A binder against an acid-rich helical surface faces a chemical problem: carboxylates are well solvated in water, and covering them is costly unless the binder replaces the interactions they lose. The target here, a DUF7553 family protein from Halobacteria, posed that problem to a 126-residue nanobody. Every structure and every statement about binding below came from computational prediction, and none from measurement.

Target sequence: MEQERLDRARQELQWASEHADAHVRTQLESLEGGLFEEEEGTITKDDPGPKVDRVVEVMEKLDELEGEADHPDVAERIGSASDLLEAYLKNHPEDA

Starting nanobody: QVQLQESGGGLVQAGGSLTLSCAVSGLTISPSAMGWFRQAPGKEREFVAAIRWLTGGTYYTDSVKGRFTISRDNAKNTVFLQMNSLKPEDTAVYYCAADLQGVTLSLASEERYDYWGQGTQVTVSS

Structure prediction before any mutation:
């Protein structure tokens, strides 16, 4: 469920970046990379996902980009990604 | 039980300012988003402004951009709407709304919000 929310959020951001103008697309691609990409090397299924502080930072930038998008569908997908990341944070045990 | 109580409404001259407050009680968790809607006589209720609680990101309908500011006080579970440069067209009952579940609906959509206040009247005279 938590991983499913991350997967859906990534999908929303990928769709948004593919359909956004160049300004919004470049920033979305940078945010997706910084949030979801892992370091080179061994990747395991035990990946705990992105840290809370990083997710919140990305959400803040997504909220700004949502207001800058020139197409309603792009803005909607950015908003959905932000909502999914919030749901992920509410269920993520990292803060234990 | 979650309850929302608006205050700060009243009669003001065009060009004037008002600050609306919405106190939220009965919360067991922080809201996901809070918003302001308004309903003028004979019209449907319309979106005015919203704020995402976690990030502080703000959203406004076009007709109020640059004049209205939504803000929050996390410690008091209170949301505010600062209304400047008021026009007669801003006359309406203003409702505070809260989304506690964090659904993936537009922040401007009434269906996103589960809890609503009773409204406060704002009247702007020319």
């Amino acid at each position: 469920m938590e991983q499913e929310r991350l997967d859906r959020a990534r999908q929303e951001l990928q769709w948004a970046s593919e359909h956004a103008d160049a300004h919004v697309r470049t920033q979305l691609e940078s945010l997706e990379g910084g949030l979801f990409e892992e370091e080179e090397g061994t990747i395991t299924k035990d990946d705990p996902g992105p840290k809370v502080d990083r997710v919140v930072e990305v959400m803040e930038k997504l909220d700004e980009l949502e207001g800058e998008a020139d197409h309603p569908d792009v803005a909607e997908r950015i908003g959905s990604a932000s909502d999914l990341l919030e749901a992920y944070l509410k269920n993520h045990p990292e803060d234990a | 039980q979650v309850q929302l109580q608006e205050s700060g409404g009243g009669l003001v001259q065009a060009g004037g300012s008002l600050t609306l407050s919405c106190a939220v009680s009965g919360l067991t968790i922080s809201p996901s988003a809070m918003g302001w809607f308004r309903q003028a006589p004979g019209k449907e209720r319309e979106f005015v402004a919203a704020i995402r609680w976690l990030t502080g990101g703000t959203y406004y309908t076009d007709s109020v951009k640059g004049r209205f500011t939504i803000s929050r006080d996390n410690a008091k579970n209170t949301v505010f709407l600062q209304m400047n440069s008021l026009k007669p067209e801003d006359t309406a009952v203003y409702y505070c709304a809260a989304d506690l579940q964090g659904v993936t609906l537009s922040l401007a959509s009434e269906e996103r919000y589960d809890y609503w206040g009773q409204g406060t009247q704002v009247t702007v005279s020319s």

Residues were numbered sequentially along each chain, without an antibody numbering scheme. In each round, a script made substitutions in the nanobody's binding loops (CDRs), working from the parent sequence, meaning the best design up to that point. The starting nanobody could not be placed reliably on the target.

## Round 1

L54W in CDR2 was combined with G102L and R112Q in CDR3; none of the original residues had assignable contacts. Under these substitutions, predicted affinity moved downward. The variant also lacked a reliable pose, so the effects of added bulk and lost charge could not be traced.

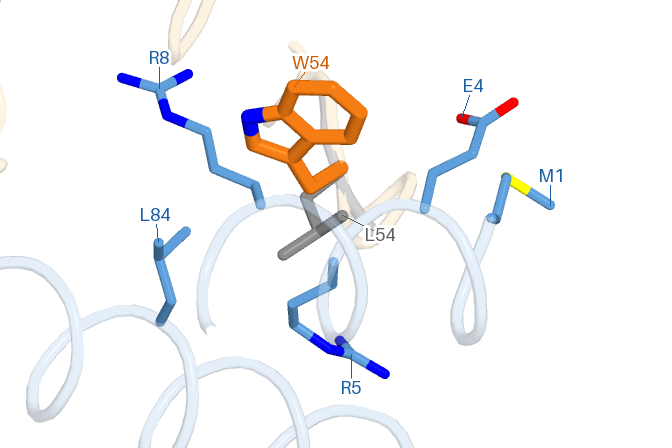
L54W near target M1, E4, R5, R8 and L84, with the old binder laid onto the new pose (old side chain gray, new orange, target residues blue). Here and below, any dashes link polar atoms that lie close in one sampled model; the discussion ignores those that don't recur across predictions.

## Round 2

S106L and R112K altered CDR3 of the starting sequence, whose contacts were undefined. The variant was predicted to be a weaker binder than the parent sequence. It kept a positive charge at position 112, but no dependable interface emerged to explain the result.

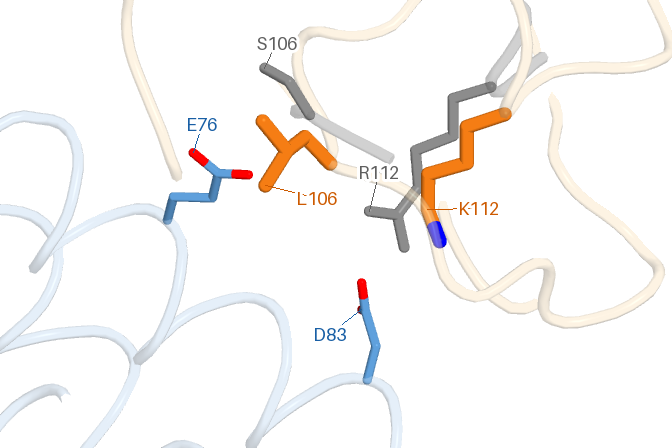
R112K and S106L with target E76 and D83.

## Round 3

R52V and Y59F removed a charge and a hydroxyl from CDR2, again at positions without known partners. The affinity prediction showed a decline from the parent sequence. Placement remained uncertain, although giving up an arginine could plausibly have been costly against an acidic protein.

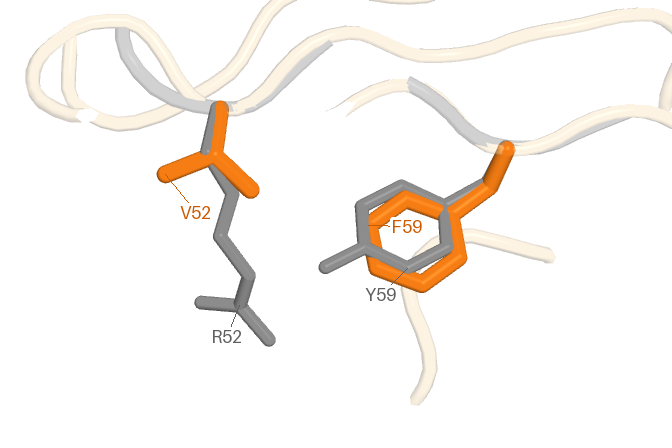
R52V and Y59F, with the old binder laid onto the new pose and no target residue close enough to draw.

## Round 4

Y59K in CDR2 accompanied L105S and L107Y in CDR3, all in the still unplaced starting nanobody. The computed effect on binding was a probable improvement, and all three were carried forward.

A defined pose appeared. Binder K59 formed a salt bridge with target E66, while S105 and Y107 lightly contacted target D83. Adding a cation and replacing two leucines with hydroxyl-bearing residues probably suited the acidic surface, though the individual contributions were not separated.

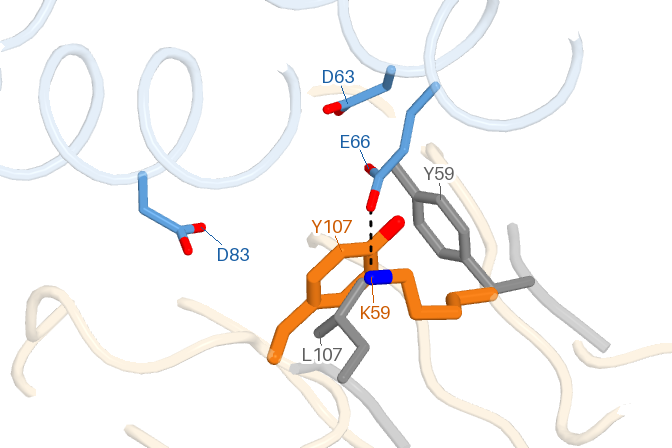
Y59K and L107Y with target D63, E66 and D83.

## Round 5

S32F replaced a CDR1 serine hydrogen-bonded to target E86, and K59Y reverted the lysine paired with target E66. Predicted affinity fell sharply. The pose became unreliable, possibly because phenylalanine offers no side-chain hydrogen bond and tyrosine no positive charge.

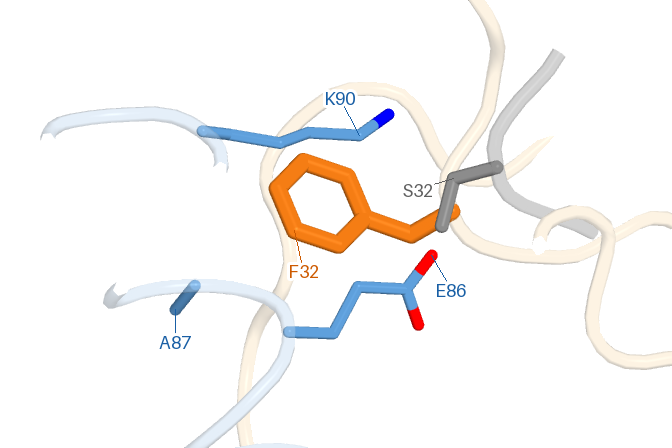
S32F with target E86, A87 and K90.

## Round 6

S32F was combined with G57V in CDR2 and T104S in CDR3. In the parent sequence, S32 bonded to target E86, G57 grazed target D63, and T104 grazed target D83 and L84. The variant was modelled as a much weaker binder. Its placement was uncertain despite retaining K59, which suggested that the lysine alone could not secure the interface.

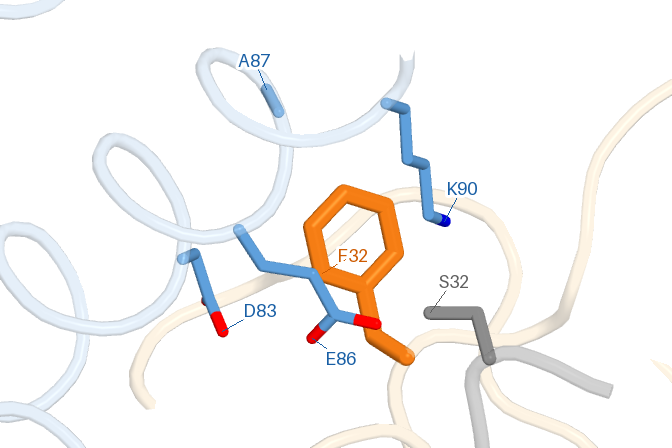
S32F with target D83, E86, A87 and K90.

## Round 7

I29S, at a CDR1 position without a persistent target contact, joined S32F and G57V, whose original residues met target E86 and D63, respectively. The affinity prediction showed a large decline, and the pose was lost. F32 was common to rounds 5 to 7, but valine might also have crowded D63 or restricted a backbone shape available to glycine.

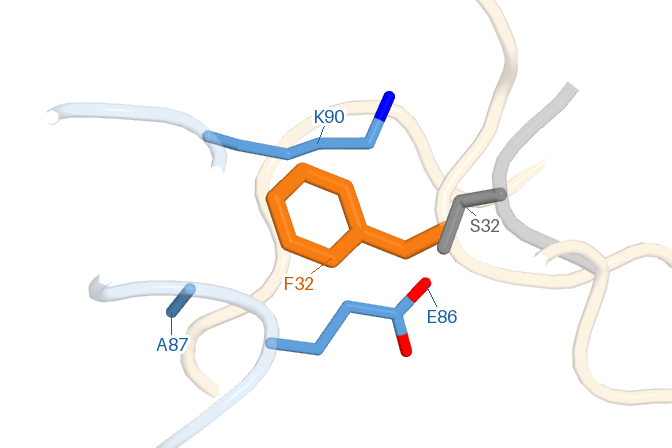
S32F with target E86, A87 and K90.

## Round 8

K59Y replaced the partner of target E66, and S106L replaced a CDR3 serine at the edge of target D83. The computed effect was a probable impairment, and a large one. No pose could be trusted. As in round 5, loss of the lysine's charge was a plausible cause, but it was not tested alone.

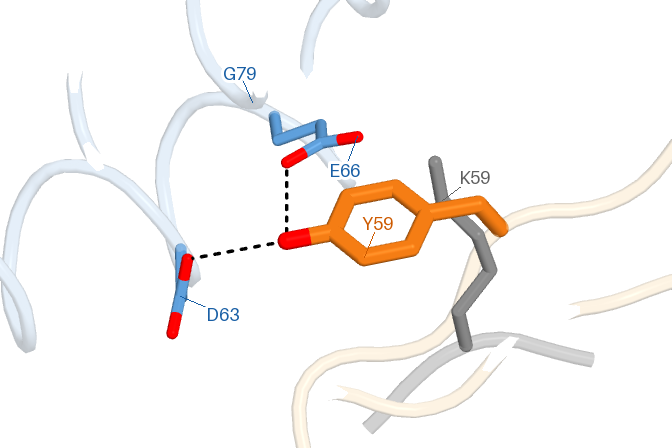
K59Y with target D63, E66 and G79.

## Round 9

S30P changed a CDR1 residue with no regular target partner. T55D changed a CDR2 threonine that rested against target M59 and E60 and hydrogen-bonded to target D63. Under this pair, predicted affinity dropped steeply. The binder could no longer be placed reliably. Aspartate may have been repelled by E60 and D63, while proline may have distorted CDR1.

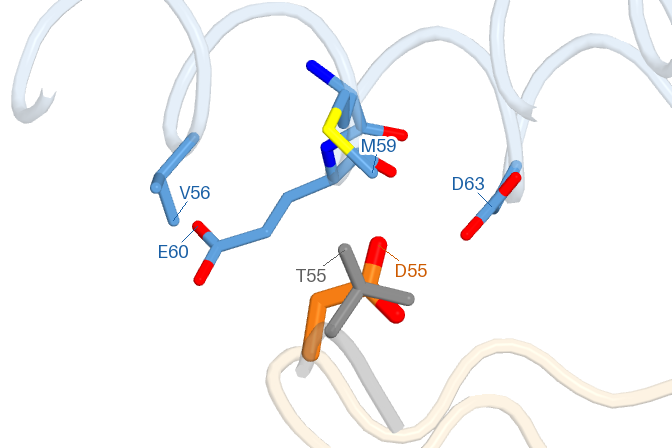
T55D with target V56, M59, E60 and D63, the variant laid onto the earlier design's pose.

## Round 10

S32H replaced the serine bonded to target E86, and G102F replaced a CDR3 glycine that only brushed target A87 and K90. The variant was predicted to be a stronger binder and became the parent sequence.

H32 lay against target K90, and F102 against target E86, A87 and K90. The phenyl ring probably covered the alanine methyl group and the nonpolar stems of the charged residues, surface that glycine could scarcely reach. The serine's hydrogen bond was thus dispensable in this combination.

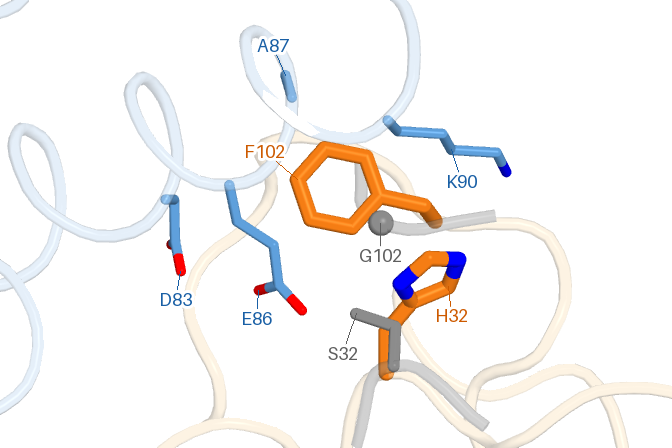
G102F and S32H with target D83, E86, A87 and K90.

## Round 11

H32F changed the ring lying against target K90, and G57V added a branched side chain where glycine grazed target D63. The affinity prediction showed a large decline from the parent sequence, with no reliable pose. Histidine's polarity or smaller size may have mattered beside K90, although G57V again confounded the comparison.

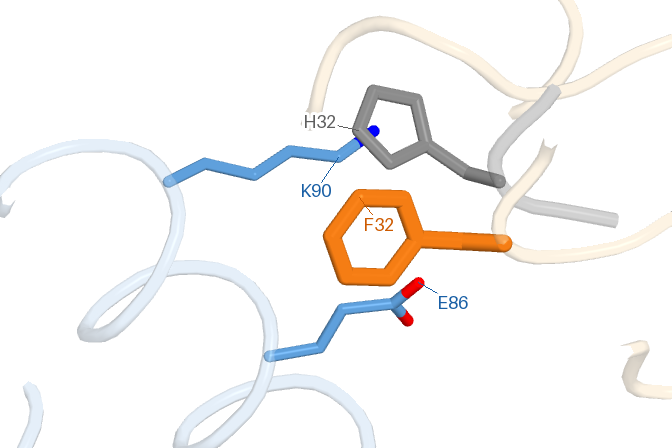
H32F with target E86 and K90.

## Round 12

H32F, at the contact with target K90, was combined with T104S and S106L, at positions that no longer touched the target consistently. The computed effect was probable severe impairment, and placement became uncertain. Since only H32 had held a steady contact, its replacement was the likeliest cause, though indirect effects on CDR3 remained possible.

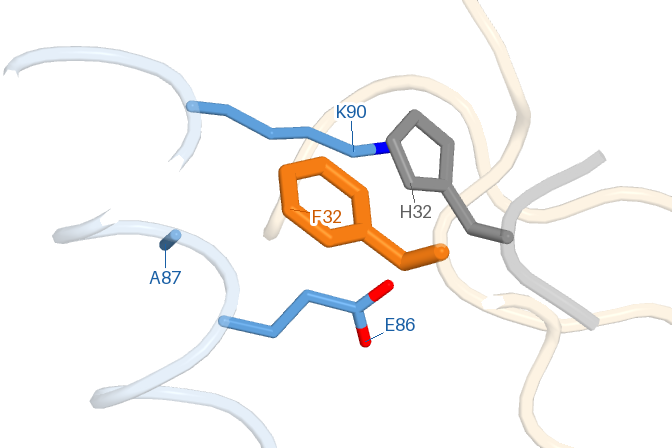
H32F with target E86, A87 and K90.

## Round 13

I29S and T104S shortened two side chains, neither of which had a persistent target contact. Predicted affinity moved upward, and both substitutions were retained. S29 remained without a partner and S104 only skimmed target A87, so the contacts did little to explain the gain. Their acceptance here shifted suspicion for rounds 6, 7 and 12 toward the accompanying substitutions.

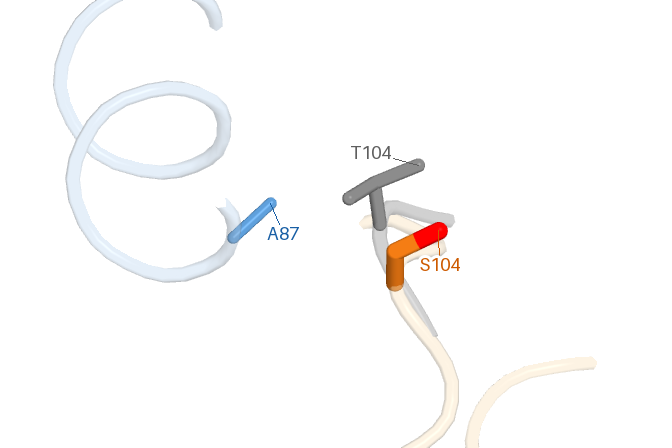
T104S with target A87, the old binder laid onto the new pose.

## Round 14

T55H replaced the threonine contacting target M59, E60 and D63, while F102Y added a hydroxyl to the ring covering target E86, A87 and K90. The variant was predicted to be a far weaker binder than the parent sequence. It had no dependable pose. Histidine may have been too bulky for the threonine's position, or the tyrosine hydroxyl may have been poorly accommodated.

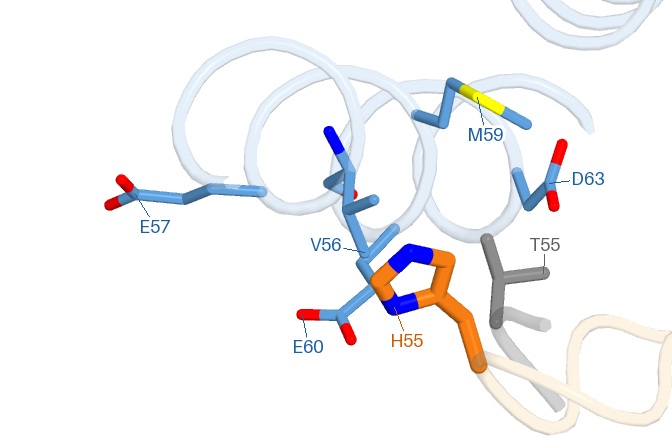
T55H with target V56, E57, M59, E60 and D63, the variant laid onto the earlier design's pose.

## Round 15

L54F, F102P and R112H were introduced together. L54 had nestled against target V56 and M59, F102 had covered target E86, A87 and K90, and R112 had formed a salt bridge with E86. The affinity prediction showed a steep decline, and the pose was lost. Altered nonpolar fit at position 54, removal of the ring at 102 and reduced charge at 112 could each have contributed.

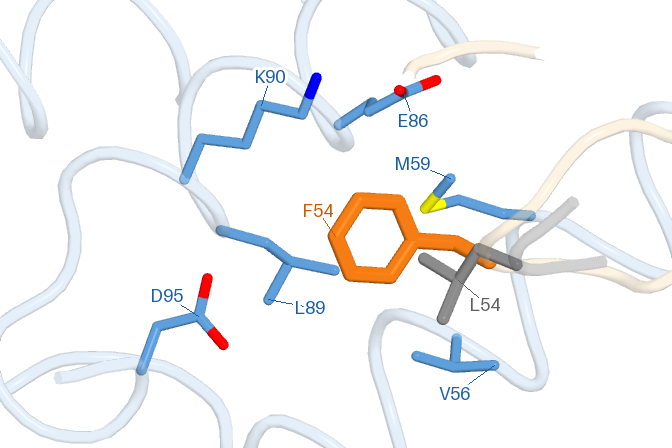
L54F with target V56, M59, E86, L89, K90 and D95.

## Round 16

S106L and R112K, the pair from round 2, were applied to the current parent sequence, where S106 grazed target D83 and R112 paired with target E86. The computed effect was a probable improvement, and both were carried forward.

Neither new residue held a steady target contact, and binder K59 lost its salt bridge to target E66. However, H32 gained a hydrogen bond to target K90, and Y107 settled against target D83 while hydrogen-bonding to E86. The benefit was probably indirect, perhaps because the arginine's departure freed E86 for the tyrosine. The contrast with round 2 suggested that the pair depended on the substitutions accumulated since.

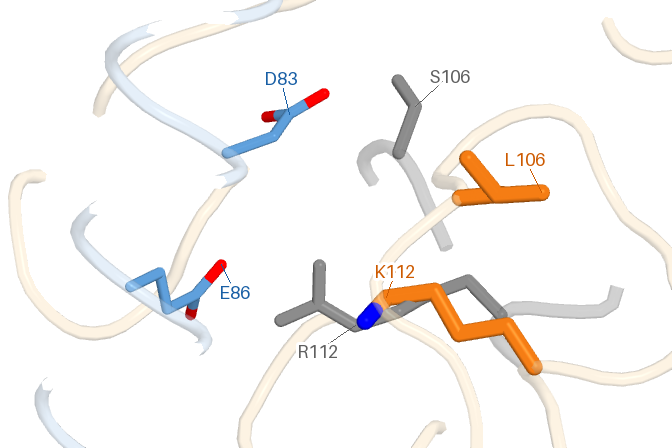
R112K and S106L with target D83 and E86.

## Round 17

R52K and T55V changed CDR2. R52 had formed salt bridges with target D63, D83 and E86, hydrogen-bonded to target S82, and pressed against target M59, S82 and E86. T55 had contacted target M59 and E60 and bonded to D63. Under these substitutions, predicted affinity fell sharply, and no reliable pose remained. Lysine kept the charge but probably could not span the partners of arginine's broad guanidinium group, while valine kept threonine's shape without its hydroxyl.

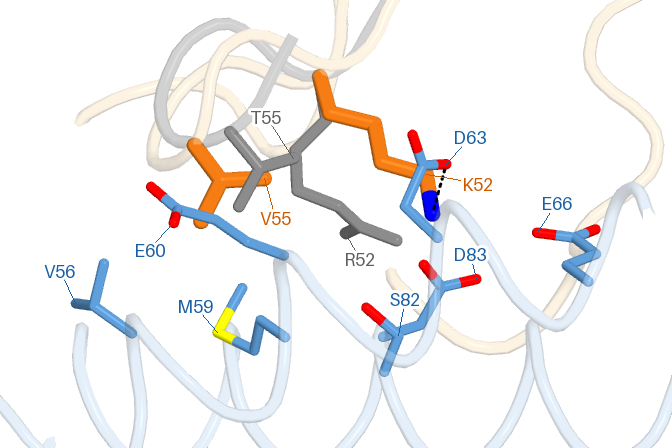
R52K and T55V with target V56, M59, E60, D63, E66, S82 and D83.

## The final design and the target's preferences

The best design overall came from round 16 and carried I29S, S32H, Y59K, G102F, T104S, L105S, S106L, L107Y and R112K. It was predicted to bind far better than the starting nanobody, with moderate confidence in the modelled interface.

Final nanobody: QVQLQESGGGLVQAGGSLTLSCAVSGLTSSPHAMGWFRQAPGKEREFVAAIRWLTGGTKYTDSVKGRFTISRDNAKNTVFLQMNSLKPEDTAVYYCAADLQFVSSLYASEEKYDYWGQGTQVTVSS

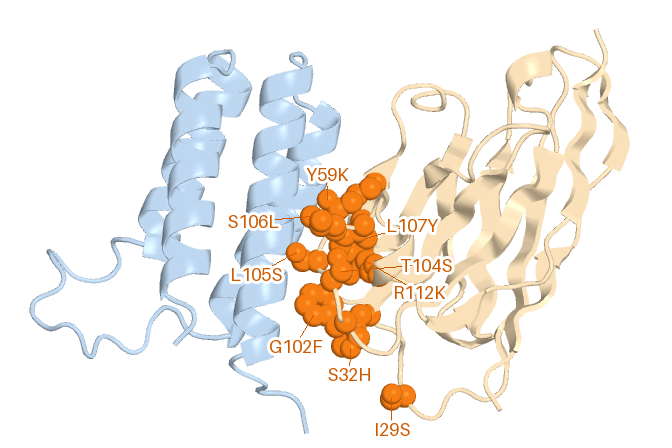
The final complex, with the target in pale blue, the binder in pale orange and side chains differing from the start as orange spheres.

The predictions favored cations and hydroxyls facing the target's carboxylates. Binder R52 sat centrally among target D63, D83 and E86, and K59 ultimately paired with target D83. T55 supplied a compact hydrogen-bonding group for target D63, and Y107 a ring against D83 with a hydrogen bond to E86. On the flanks, the models favored aliphatic L54 against target V56 and M59, aromatic F102 over target E86, A87 and K90, and the polar ring of H32 beside K90.

The predictions disfavored variants with phenylalanine at binder position 32, valine at 57, tyrosine restored at 59, or replacements for R52, L54, T55 or F102. Because every round combined substitutions, these remained inferences about individual positions. Overall, the models favored matching the acidic center with positive charge and hydrogen-bond donors, covering the nonpolar patches beside it, and avoiding added negative charge near target E60 and D63.